# Nanobody changes against the ATP-binding subunit of a cystine transporter

The target, the ATP-binding component of an ABC superfamily cystine transporter: MSTIEVKNLTKSFNGNTVLHGVDLTVEKGEVVAIIGPSGSGKTTLLRSINLLEEPDGGTIQVGDVTIHGDQPLGRQKAAIRKLRQEVGFVFQNFNLFPHRTVLENIIEGPVVVKGEKRDVVIARARELLAKVGLKGKEDAFPKRLSGGQQQRVAIARALAMQPEVILFDEPTSALDPELVGEVLSTIRALAEENRTMVIVTHEMSFARDVANRAIFMDEGRIVEQGAAKELFANPQHPRTKLFLEKFLGEKLADEPLSYI

The starting nanobody: QVQLVESGGGLVQAGGSLRLSCAASGRTSEIRSMGWFRQAPGKERDIVAAIDWIDDSTYYADSVKGRFTISRDNAKNTVYLQMNSLKPEDTAVYYCNAKGYLGFGYILYNSWGQGTQVTVSS

A model of the two together, with the target as the first chain:
């Protein structure tokens, strides 16, 4: 049973087509990595799934809910509201409320949007903070947190909604290099829980090791996809090979470093 | 989706007062908080004060507590920052911020104003 089904998705900006009728299916419990160069359309595809980007055509289905990209979103309010409750989203730049504590940031969605009881959601939030390695940070404000800590709060915030799928939009790209590992560790732990996840990332070793399936996008199209380890080890399409050439060389360098 | 217009900045002597205003327009029913941030030259943008749009709870940075007061006028969708006992270190561009959810649920947004200069001379 698929959790996400995107069919013939199109998007243009000022007459410039960015998505050229993209098809994507994500199965329940599947971790999918989307890779590709800047301008490939991977971020636009990801953001279209929760309608942060408004498609011009095609369909987006999450669970039982279908959104028609060729129809005004204002005519699909109830469906969009239902879809967005099931789709967690982790932003590149965290988007925490800076005047609210860590705890307050995490509980906002379940309490205000879903109408869940505050004490139930607080208990869930404390468990999620422990899960992301931030036990004891409930009363801190985002200003007192590193970027890596802020991103782990944002992950807990997404999880507090109890979504069917979590979308990660370049989750480490805004982080100092020293903080990347702690965020990737958190995401890896979620993948090991058989959560349905779609990850847009430039962290190629991470994508290879964590994802069940990898998708290479270029010029608004899915060029190649397959089992993640196989795609990285044995890409078939010339454009995929070119994109991964840097990663393959980096892989070889890492081996000598281990024993130098 | 939410547009913010600041006013009330200017030059003032140390110990003086200013009142900043920020009017919100557009999709204002989805606002969950409004507040003020400031940025001195060469510094990061820092929170000054914020007010929750639902329960009116407030937050103040330690450096302004007791001197600044944030308030709002629901009928005008306007937030105010009353700045008293101003110091030269309060000199900055002050930005209005609104946070909330984009329509139809759970996508967070940030909206920022253009900023208004506050200069406190000694």
């Amino acid at each position: 049973m698929s959790t996400i089904e995107v069919k013939n998705l199109t998007k243009s900006f000022n007459g410039n087509t960015v998505l050229h009728g993209v098809d994507l299916t994500v199965e329940k419990g599947e971790v999918v990595a989307i890779i590709g160069p800047s301008g490939s359309g991977k971020t636009t595809l990801l953001r279209s799934i929760n309608l942060l980007e408004e498609p011009d055509g095609g369909t987006i289905q999450v669970g039982d809910v279908t959104i028609h990209g060729d129809q005004p979103l204002g005519r699909q309010k109830a469906a969009i509201r239902k879809l967005r409750q099931e789709v967690g989203f982790v932003f590149q730049n965290f988007n925490l409320f800076p005047h609210r504590t860590v705890l307050e940031n995490i509980i906002e969605g379940p309490v205000v949007v879903k109408g869940e009881k505050r004490d139930v959601v607080i208990a869930r939030a404390r468990e999620l903070l422990a899960k992301v390695g931030l036990k004891g940070k409930e009363d801190a404000f985002p200003k007192r947190l590193s970027g890596g800590q802020q991103q782990r709060v944002a992950i807990a915030r997404a999880l507090a909604m109890q979504p069917e799928v979590i979308l990660f939009d370049e989750p480490t790209s805004a982080l100092d290099p020293e903080l990347v590992g702690e965020v990737l560790s958190t995401i890896r732990a979620l993948a090991e829980e058989n959560r349905t996840m779609v990850i847009v990332t430039h962290e190629m070793s991470f994508a290879r090791d964590v994802a069940n399936r990898a998708i290479f996008m270029d010029e608004g199209r899915i060029v190649e996809q397959g089992a993640a380890k196989e795609l990285f080890a044995n890409p078939q399409h010339p454009r995929t090979k070119l994109f991964l050439e840097k990663f393959l060389g980096e892989k070889l360098a890492d081996e000598p470093l281990s024993y130098i | 989706q939410v547009q913010l217009v600041e006013s009330g900045g200017g030059l003032v002597q140390a110990g003086g007062s200013l009142r900043l205003s920020c009017a919100a327009s557009g999709r204002t029913s989805e606002i969950r908080s409004m507040g003020w941030f400031r940025q001195a030259p060469g510094k990061e943008r820092d929170i000054v004060a914020a007010i929750d749009w639902i329960d009116d709870s407030t937050y103040y940075a330690d450096s302004v507590k007791g001197r600044f007061t944030i308030s709002r006028d629901n009928a005008k969708n306007t937030v105010y920052l009353q700045m008293n006992s101003l110091k030269p270190e309060d000199t900055a561009v002050y930005y209005c911020n609104a946070k909330g959810y984009l329509g139809f649920g759970y996508i967070l947004y940030n909206s920022w104003g253009q900023g208004t200069q506050v200069t406190v001379s000694s």

The site combines a target loop (N95 to R100), strand residues V87 and F89, and helices carrying R84, E108, V112 and V113. Numbering is sequential along each chain, not an antibody scheme.

All structures and outcomes here are computed predictions, not measurements. Each round is compared with the parent sequence, the best design so far.

## Round 1: R32K, Y59D, Y106R, L108E

The starting nanobody has no reliable pose, so its contacts are unknown. These changes span all three CDRs and put charges on three neutral positions. The variant is predicted to be a weaker binder than the parent sequence. It also lacks a reliable pose, so the cause is unclear.

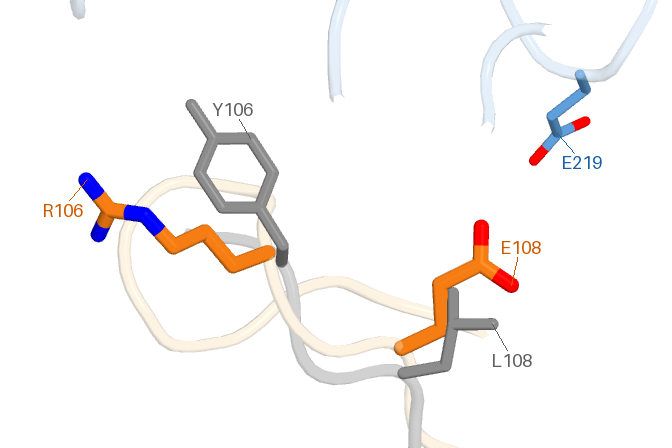
Y106R and L108E with target E219, the old binder overlaid on the new pose (old side chains gray, new orange, target blue). These views use one predicted model apiece and draw its polar contacts as dashes; the text follows the consensus of the predictions, so the two can differ.

## Round 2: R32W, Y106L

CDR1 trades a charge for a large ring, and CDR3 a ring for an aliphatic chain. The predicted consequence is weakened binding, again with no dependable contacts to explain it.

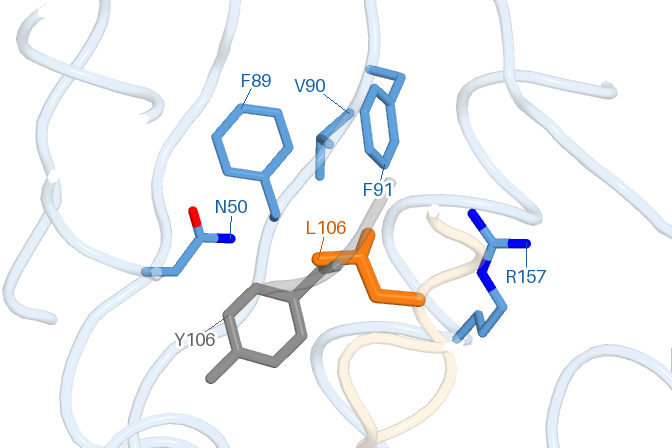
Y106L with target N50, F89 and F91, the old binder overlaid on the new pose.

## Round 3: R32K, K99E, Y106F, Y109F

A conservative CDR1 swap accompanies a charge reversal and two hydroxyl removals in CDR3. All told, the variant is expected to bind about as well as the parent sequence, which stays. Its placement remains uncertain.

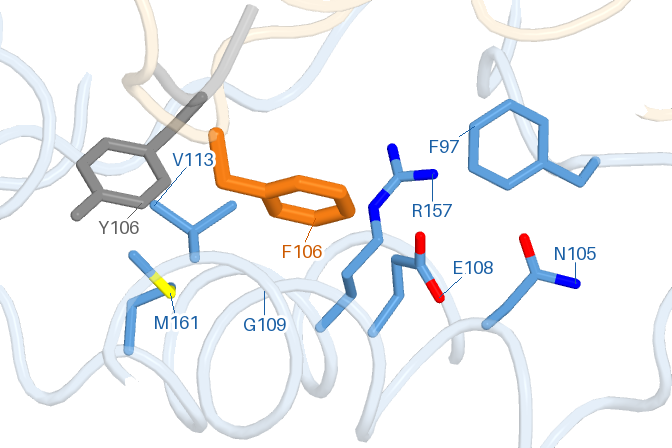
Y106F with target F97, E108 and M161.

## Round 4: I54R, Y59W, G103E, F104G

Two changes fall in CDR2 and two in CDR3. In the modelled complex, this variant binds more favorably and becomes the parent sequence.

A credible pose appears. W59 lies against target H99, R54 grazes target V112, E103 touches target K77, and the G104 backbone hydrogen-bonds to target Q85. Glycine may let CDR3 sit closer, but no single change can take the credit.

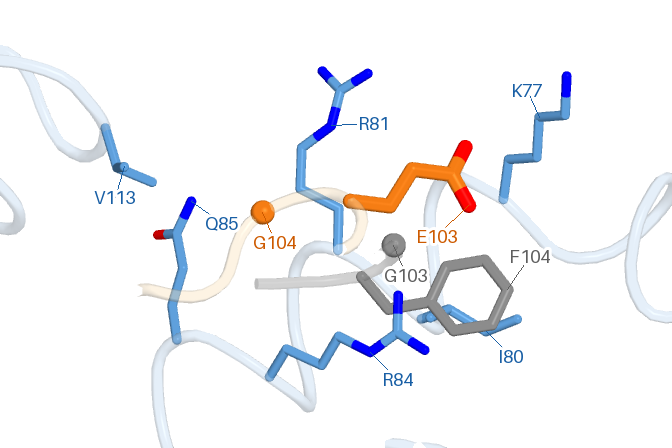
F104G and G103E with target K77, R84 and Q85, the old binder overlaid on the new pose.

## Round 5: R32L, K99R

Binder R32 rests on target F97, and binder K99 on target L96, F97 and P98. The variant is predicted to be a weaker binder, and its pose becomes unreliable. Either change could disturb the fit around target F97.

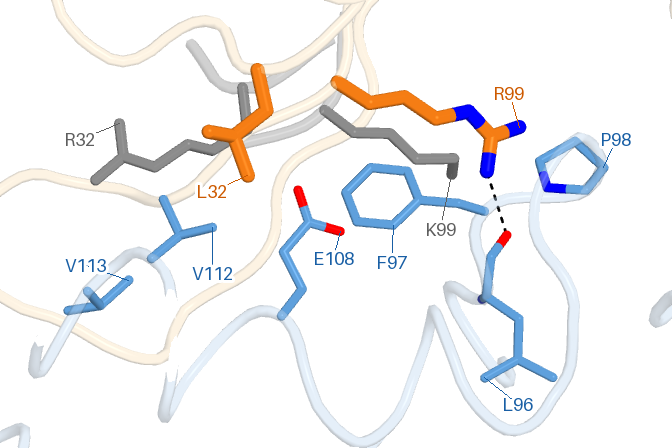
K99R and R32L with target L96, F97 and P98.

## Round 6: R32Y, Y101F

Binder R32 contacts target F97, while binder Y101 lies against target E108 and V113. The predicted consequence is greatly strengthened binding, and this becomes the parent sequence.

The pose shifts. Y32 keeps the target F97 contact and hydrogen-bonds to target E108, while F101 only brushes target R84. Binder E103 gains a salt bridge to target R84, and binder Y106 hydrogen-bonds to target N50 but leaves target M161. Tyrosine plausibly suits position 32 by offering a ring and a donor together, though the two changes are not separated.

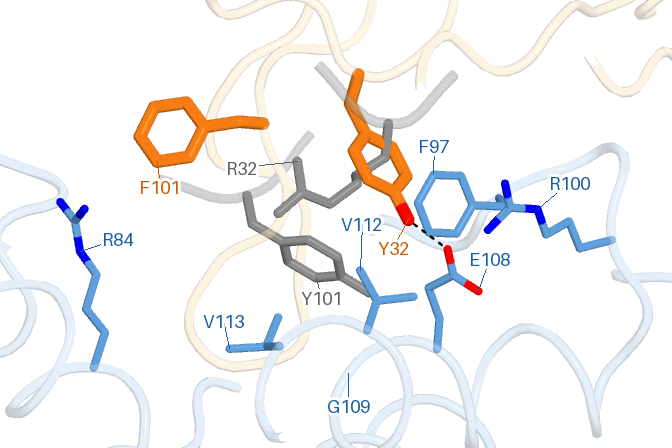
R32Y and Y101F with target R84, F97 and E108.

## Round 7: Y32F, L102E, Y106F, L108N

Binder Y32 and Y106 hydrogen-bond to target E108 and N50, respectively. L102 packs against target E108, V112 and V113, and L108 skims target L52 and R84. All told, the variant is expected to bind far more weakly, with no trustworthy pose. Losing both hydroxyls could contribute, as could placing an acid beside target E108.

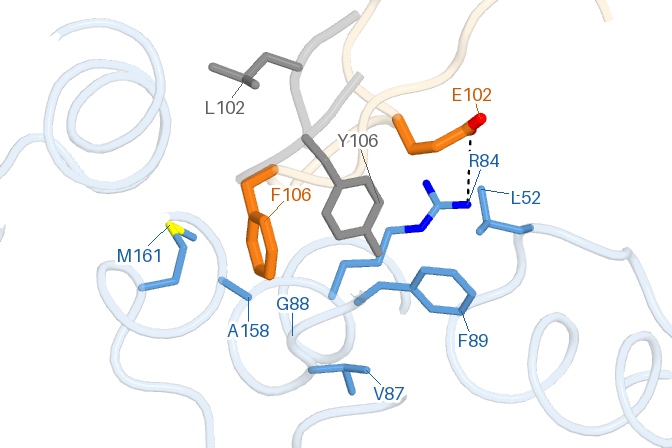
Y106F and L102E with target L52, R84 and F89.

## Round 8: K99R, L102V, G104S, G105S

Binder K99 contacts target F97, and L102 the helix bearing target V112. G104 lightly touches target R84 and Q85, and G105 target R157 and M161. The modelled variant binds much less favorably and cannot be placed reliably. Serines may crowd the loop, although K99R also appeared in the unsuccessful round 5.

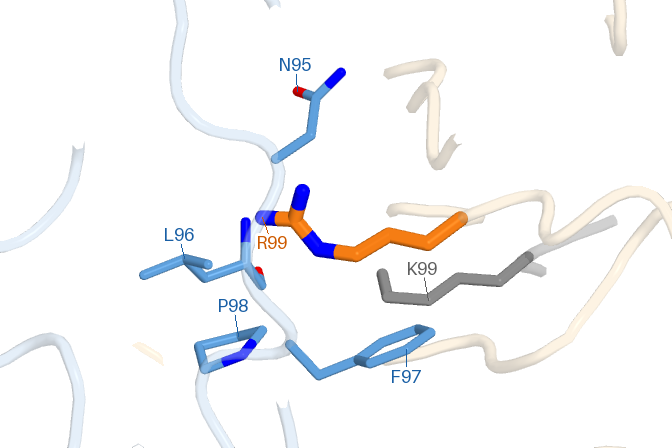
K99R with target N95, L96, F97 and P98.

## Round 9: Y32H, S33G, E103Q, G105N

Binder Y32 engages target F97 and E108, and S33 grazes target F97 and H99. E103 pairs with target R84, and G105 sits near target R157. The variant is predicted to be a far weaker binder, with an uncertain pose. Glutamine cannot keep the salt bridge, one of several possible causes.

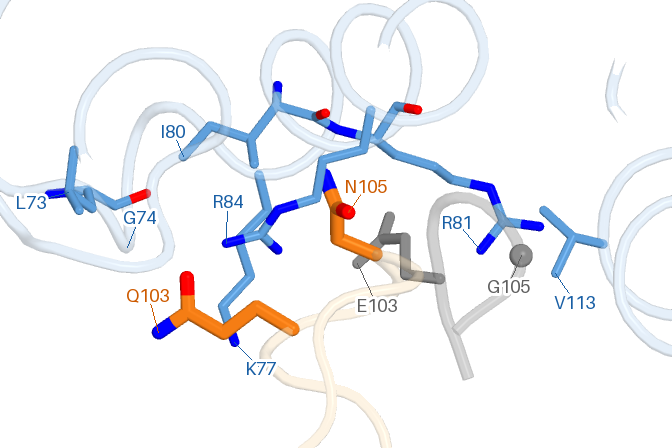
E103Q and G105N with target K77, R81 and R84, the variant overlaid on the earlier pose.

## Round 10: L108D

Binder L108 makes only glancing contact with target L52 and R84. The predicted consequence is essentially preserved binding, so the parent sequence stays. D108 still brushes target L52, and binder I107 picks up target L96. Position 108 probably sits too peripherally for this swap to matter.

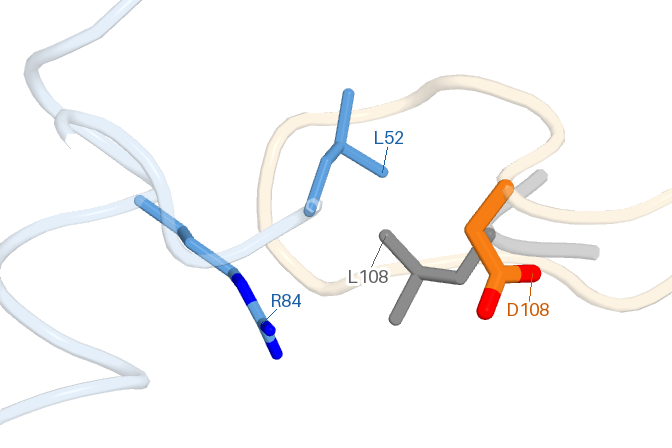
L108D with target L52 and R84.

## Round 11: D52E, G104F

Binder D52 forms a salt bridge with target R100, and G104 lies lightly along target R84, Q85, V87 and M161. All told, the variant is expected to bind far more weakly.

E52 keeps the bridge and adds a hydrogen bond to target H99, while F104 presses on target N50, L52 and R84. However, binder E103 loses its packing on target R84, and binder Y106 its bond to target N50. The bulky ring may displace useful neighbors.

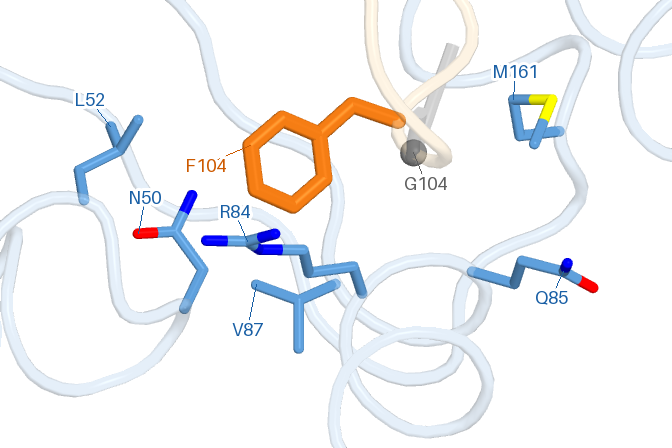
G104F with target N50, L52 and R84.

## Round 12: W59Y, Y106I, I107T, L108Y

Binder W59 contacts target H99 and F141, and Y106 target N50, F89 and F91. I107 meets target N95 and F97, while L108 grazes target L52. In the model, the variant binds much less favorably.

The pose moves: I106 reaches target A158 and M161, T107 bonds to target N50, and Y108 takes target F91 and F97. Y59 loses a hydrogen bond to the target H99 backbone, and binder E103 loses its salt bridge. The new contacts apparently cannot compensate.

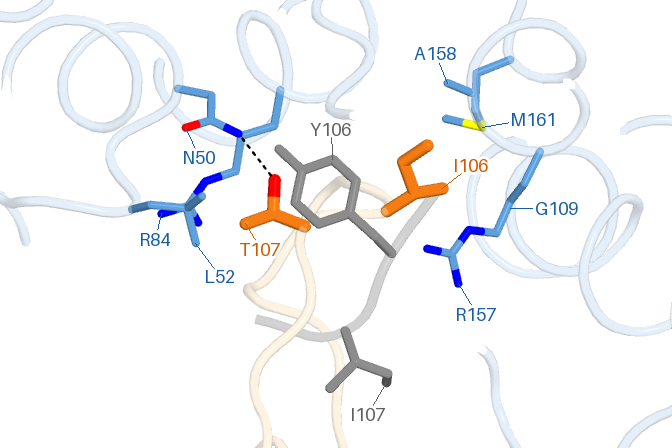
Y106I and I107T with target N50, L52, A158 and M161.

## Round 13: S33G, F101Y, Y106F, L108D

Binder S33 grazes target F97, F101 and L108 skim target R84, and Y106 bonds to target N50. The variant is predicted to be a far weaker binder and has no reliable pose. L108D was neutral alone, which points toward the other three changes.

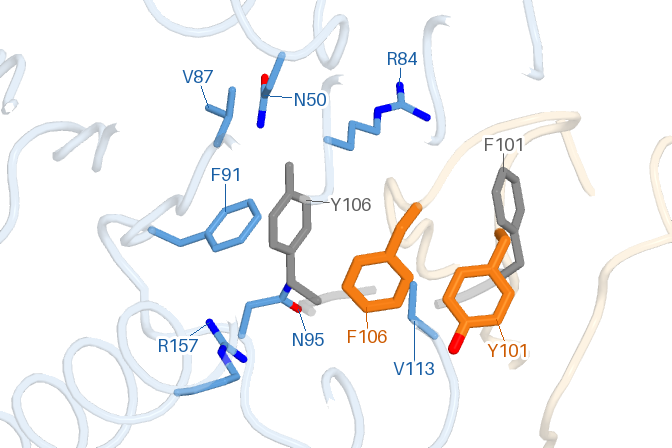
Y106F and F101Y with target N50, R84 and F91, the variant overlaid on the earlier pose.

## Round 14: Y32K, F101M

Binder Y32 holds target F97 and E108, and F101 brushes target R84. The predicted consequence is sharply weakened binding.

In a shifted pose, K32 touches target F97 without bonding to target E108, and M101 meets target V113. The salt bridge from binder E103 disappears. Flexible chains may position the loops less well than rings do.

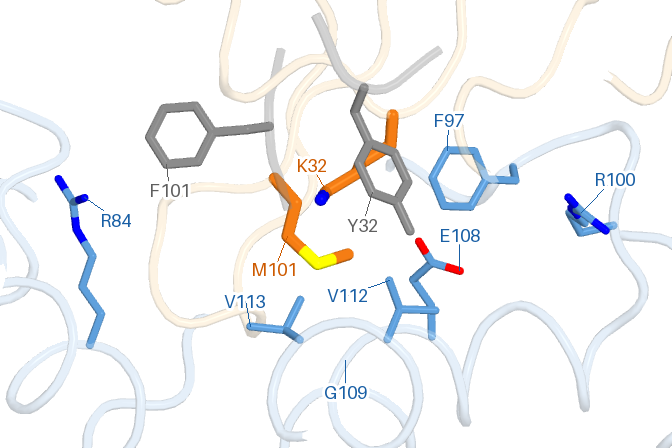
Y32K and F101M with target F97, E108 and V113.

## Round 15: Y32F, R54Y

Binder Y32 packs against target F97 and donates a hydrogen bond to target E108, while R54 rests on target V112. All told, the variant is expected to bind far more weakly.

F32 keeps the packing but cannot donate that bond. Y54 now hydrogen-bonds to target R100 and E108. A donor at 54 may be no substitute for one at 32, though losing the arginine could also matter.

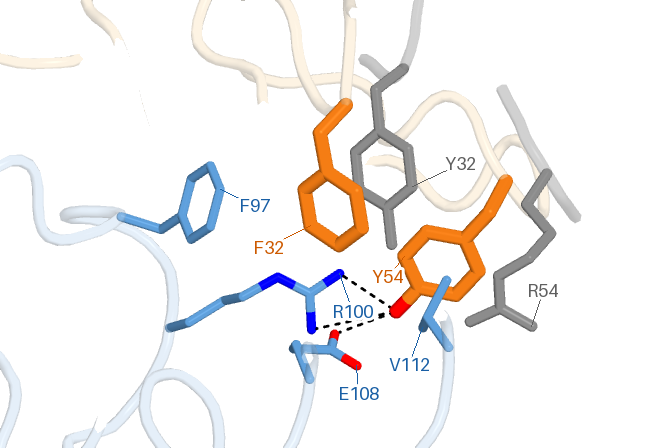
Y32F and R54Y with target F97, R100, E108 and V112.

## Round 16: L102G

Binder L102 packs against target E108, V112 and V113. The modelled variant binds more favorably and becomes the parent sequence.

G102 only grazes target V113. Binder I107 gains target L96, but it also did so in the neutral round 10, so contacts do not explain the improvement. Glycine may relieve strain in CDR3.

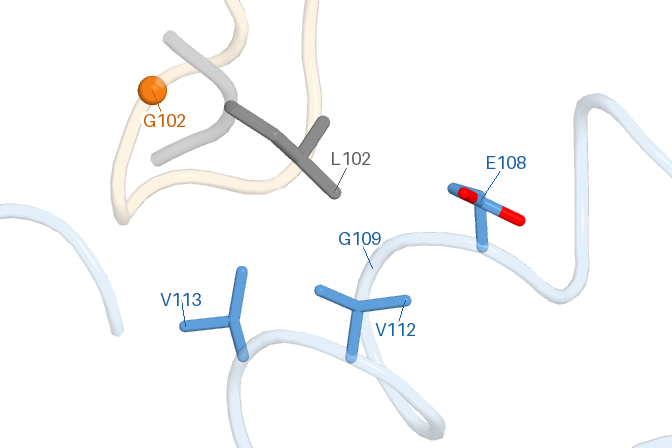
L102G with target E108, V112 and V113.

## Round 17: I107L

Binder I107 packs against target N95, L96 and F97, and its backbone hydrogen-bonds to that N95. The variant is predicted to be a far weaker binder.

L107 loses both the backbone bond and target L96, and binder E103 stops packing on target R84. Isoleucine's β-branched shape probably holds this stretch in register.

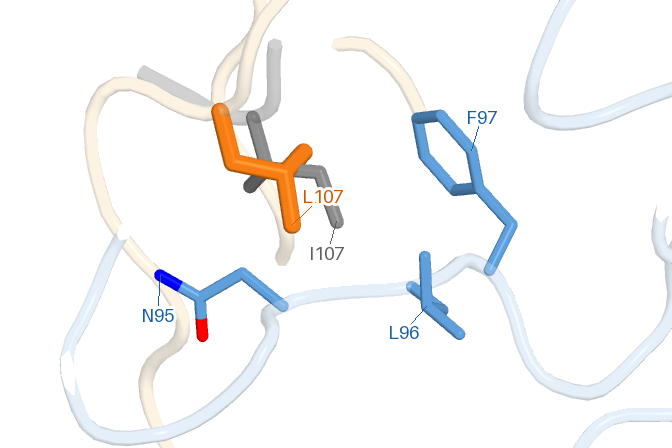
I107L with target N95, L96 and F97.

## The final design

The best design overall comes from round 16: QVQLVESGGGLVQAGGSLRLSCAASGRTSEIYSMGWFRQAPGKERDIVAAIDWRDDSTWYADSVKGRFTISRDNAKNTVYLQMNSLKPEDTAVYYCNAKGFGEGGYILYNSWGQGTQVTVSS

It carries R32Y, I54R, Y59W, Y101F, L102G, G103E and F104G. It has a confident modelled interface and is predicted to bind far better than the start.

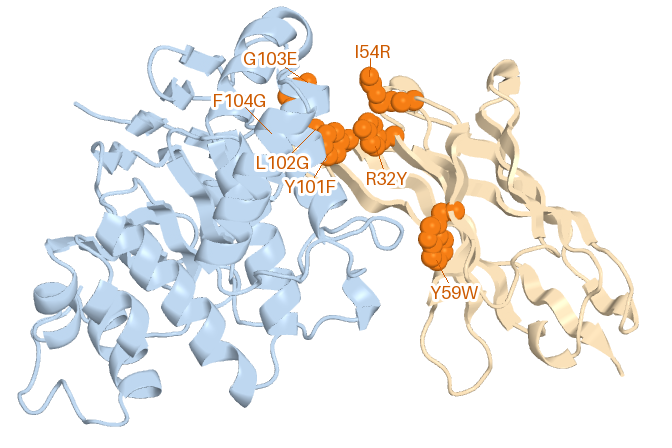
The final complex, target pale blue and binder pale orange, with changed side chains as orange spheres.

## What this target wants

The predictions favor surrounding target F97 with binder Y32, K99, F101 and I107. Position 32 appears to need a ring with a hydroxyl for target E108, and F101 ends up packed against target G109 and V113 as well. At 107, isoleucine is clearly preferred over leucine.

Binder W59, A50 and framework F37 and I47 cover target P98 and H99. Acidic binder residues meet basic target ones: D46 with K143, D52 with R100, and E103 with R84. Binder Y106 supplies a ring for target F89 and F91 and a hydrogen bond to target N50.

The models favor glycine at binder 102, while 108 tolerates aspartate. They argue against enlarging binder G104 or G105, replacing K99 with arginine, or removing the hydroxyls at 32 and 106, although those changes were only tried in combination.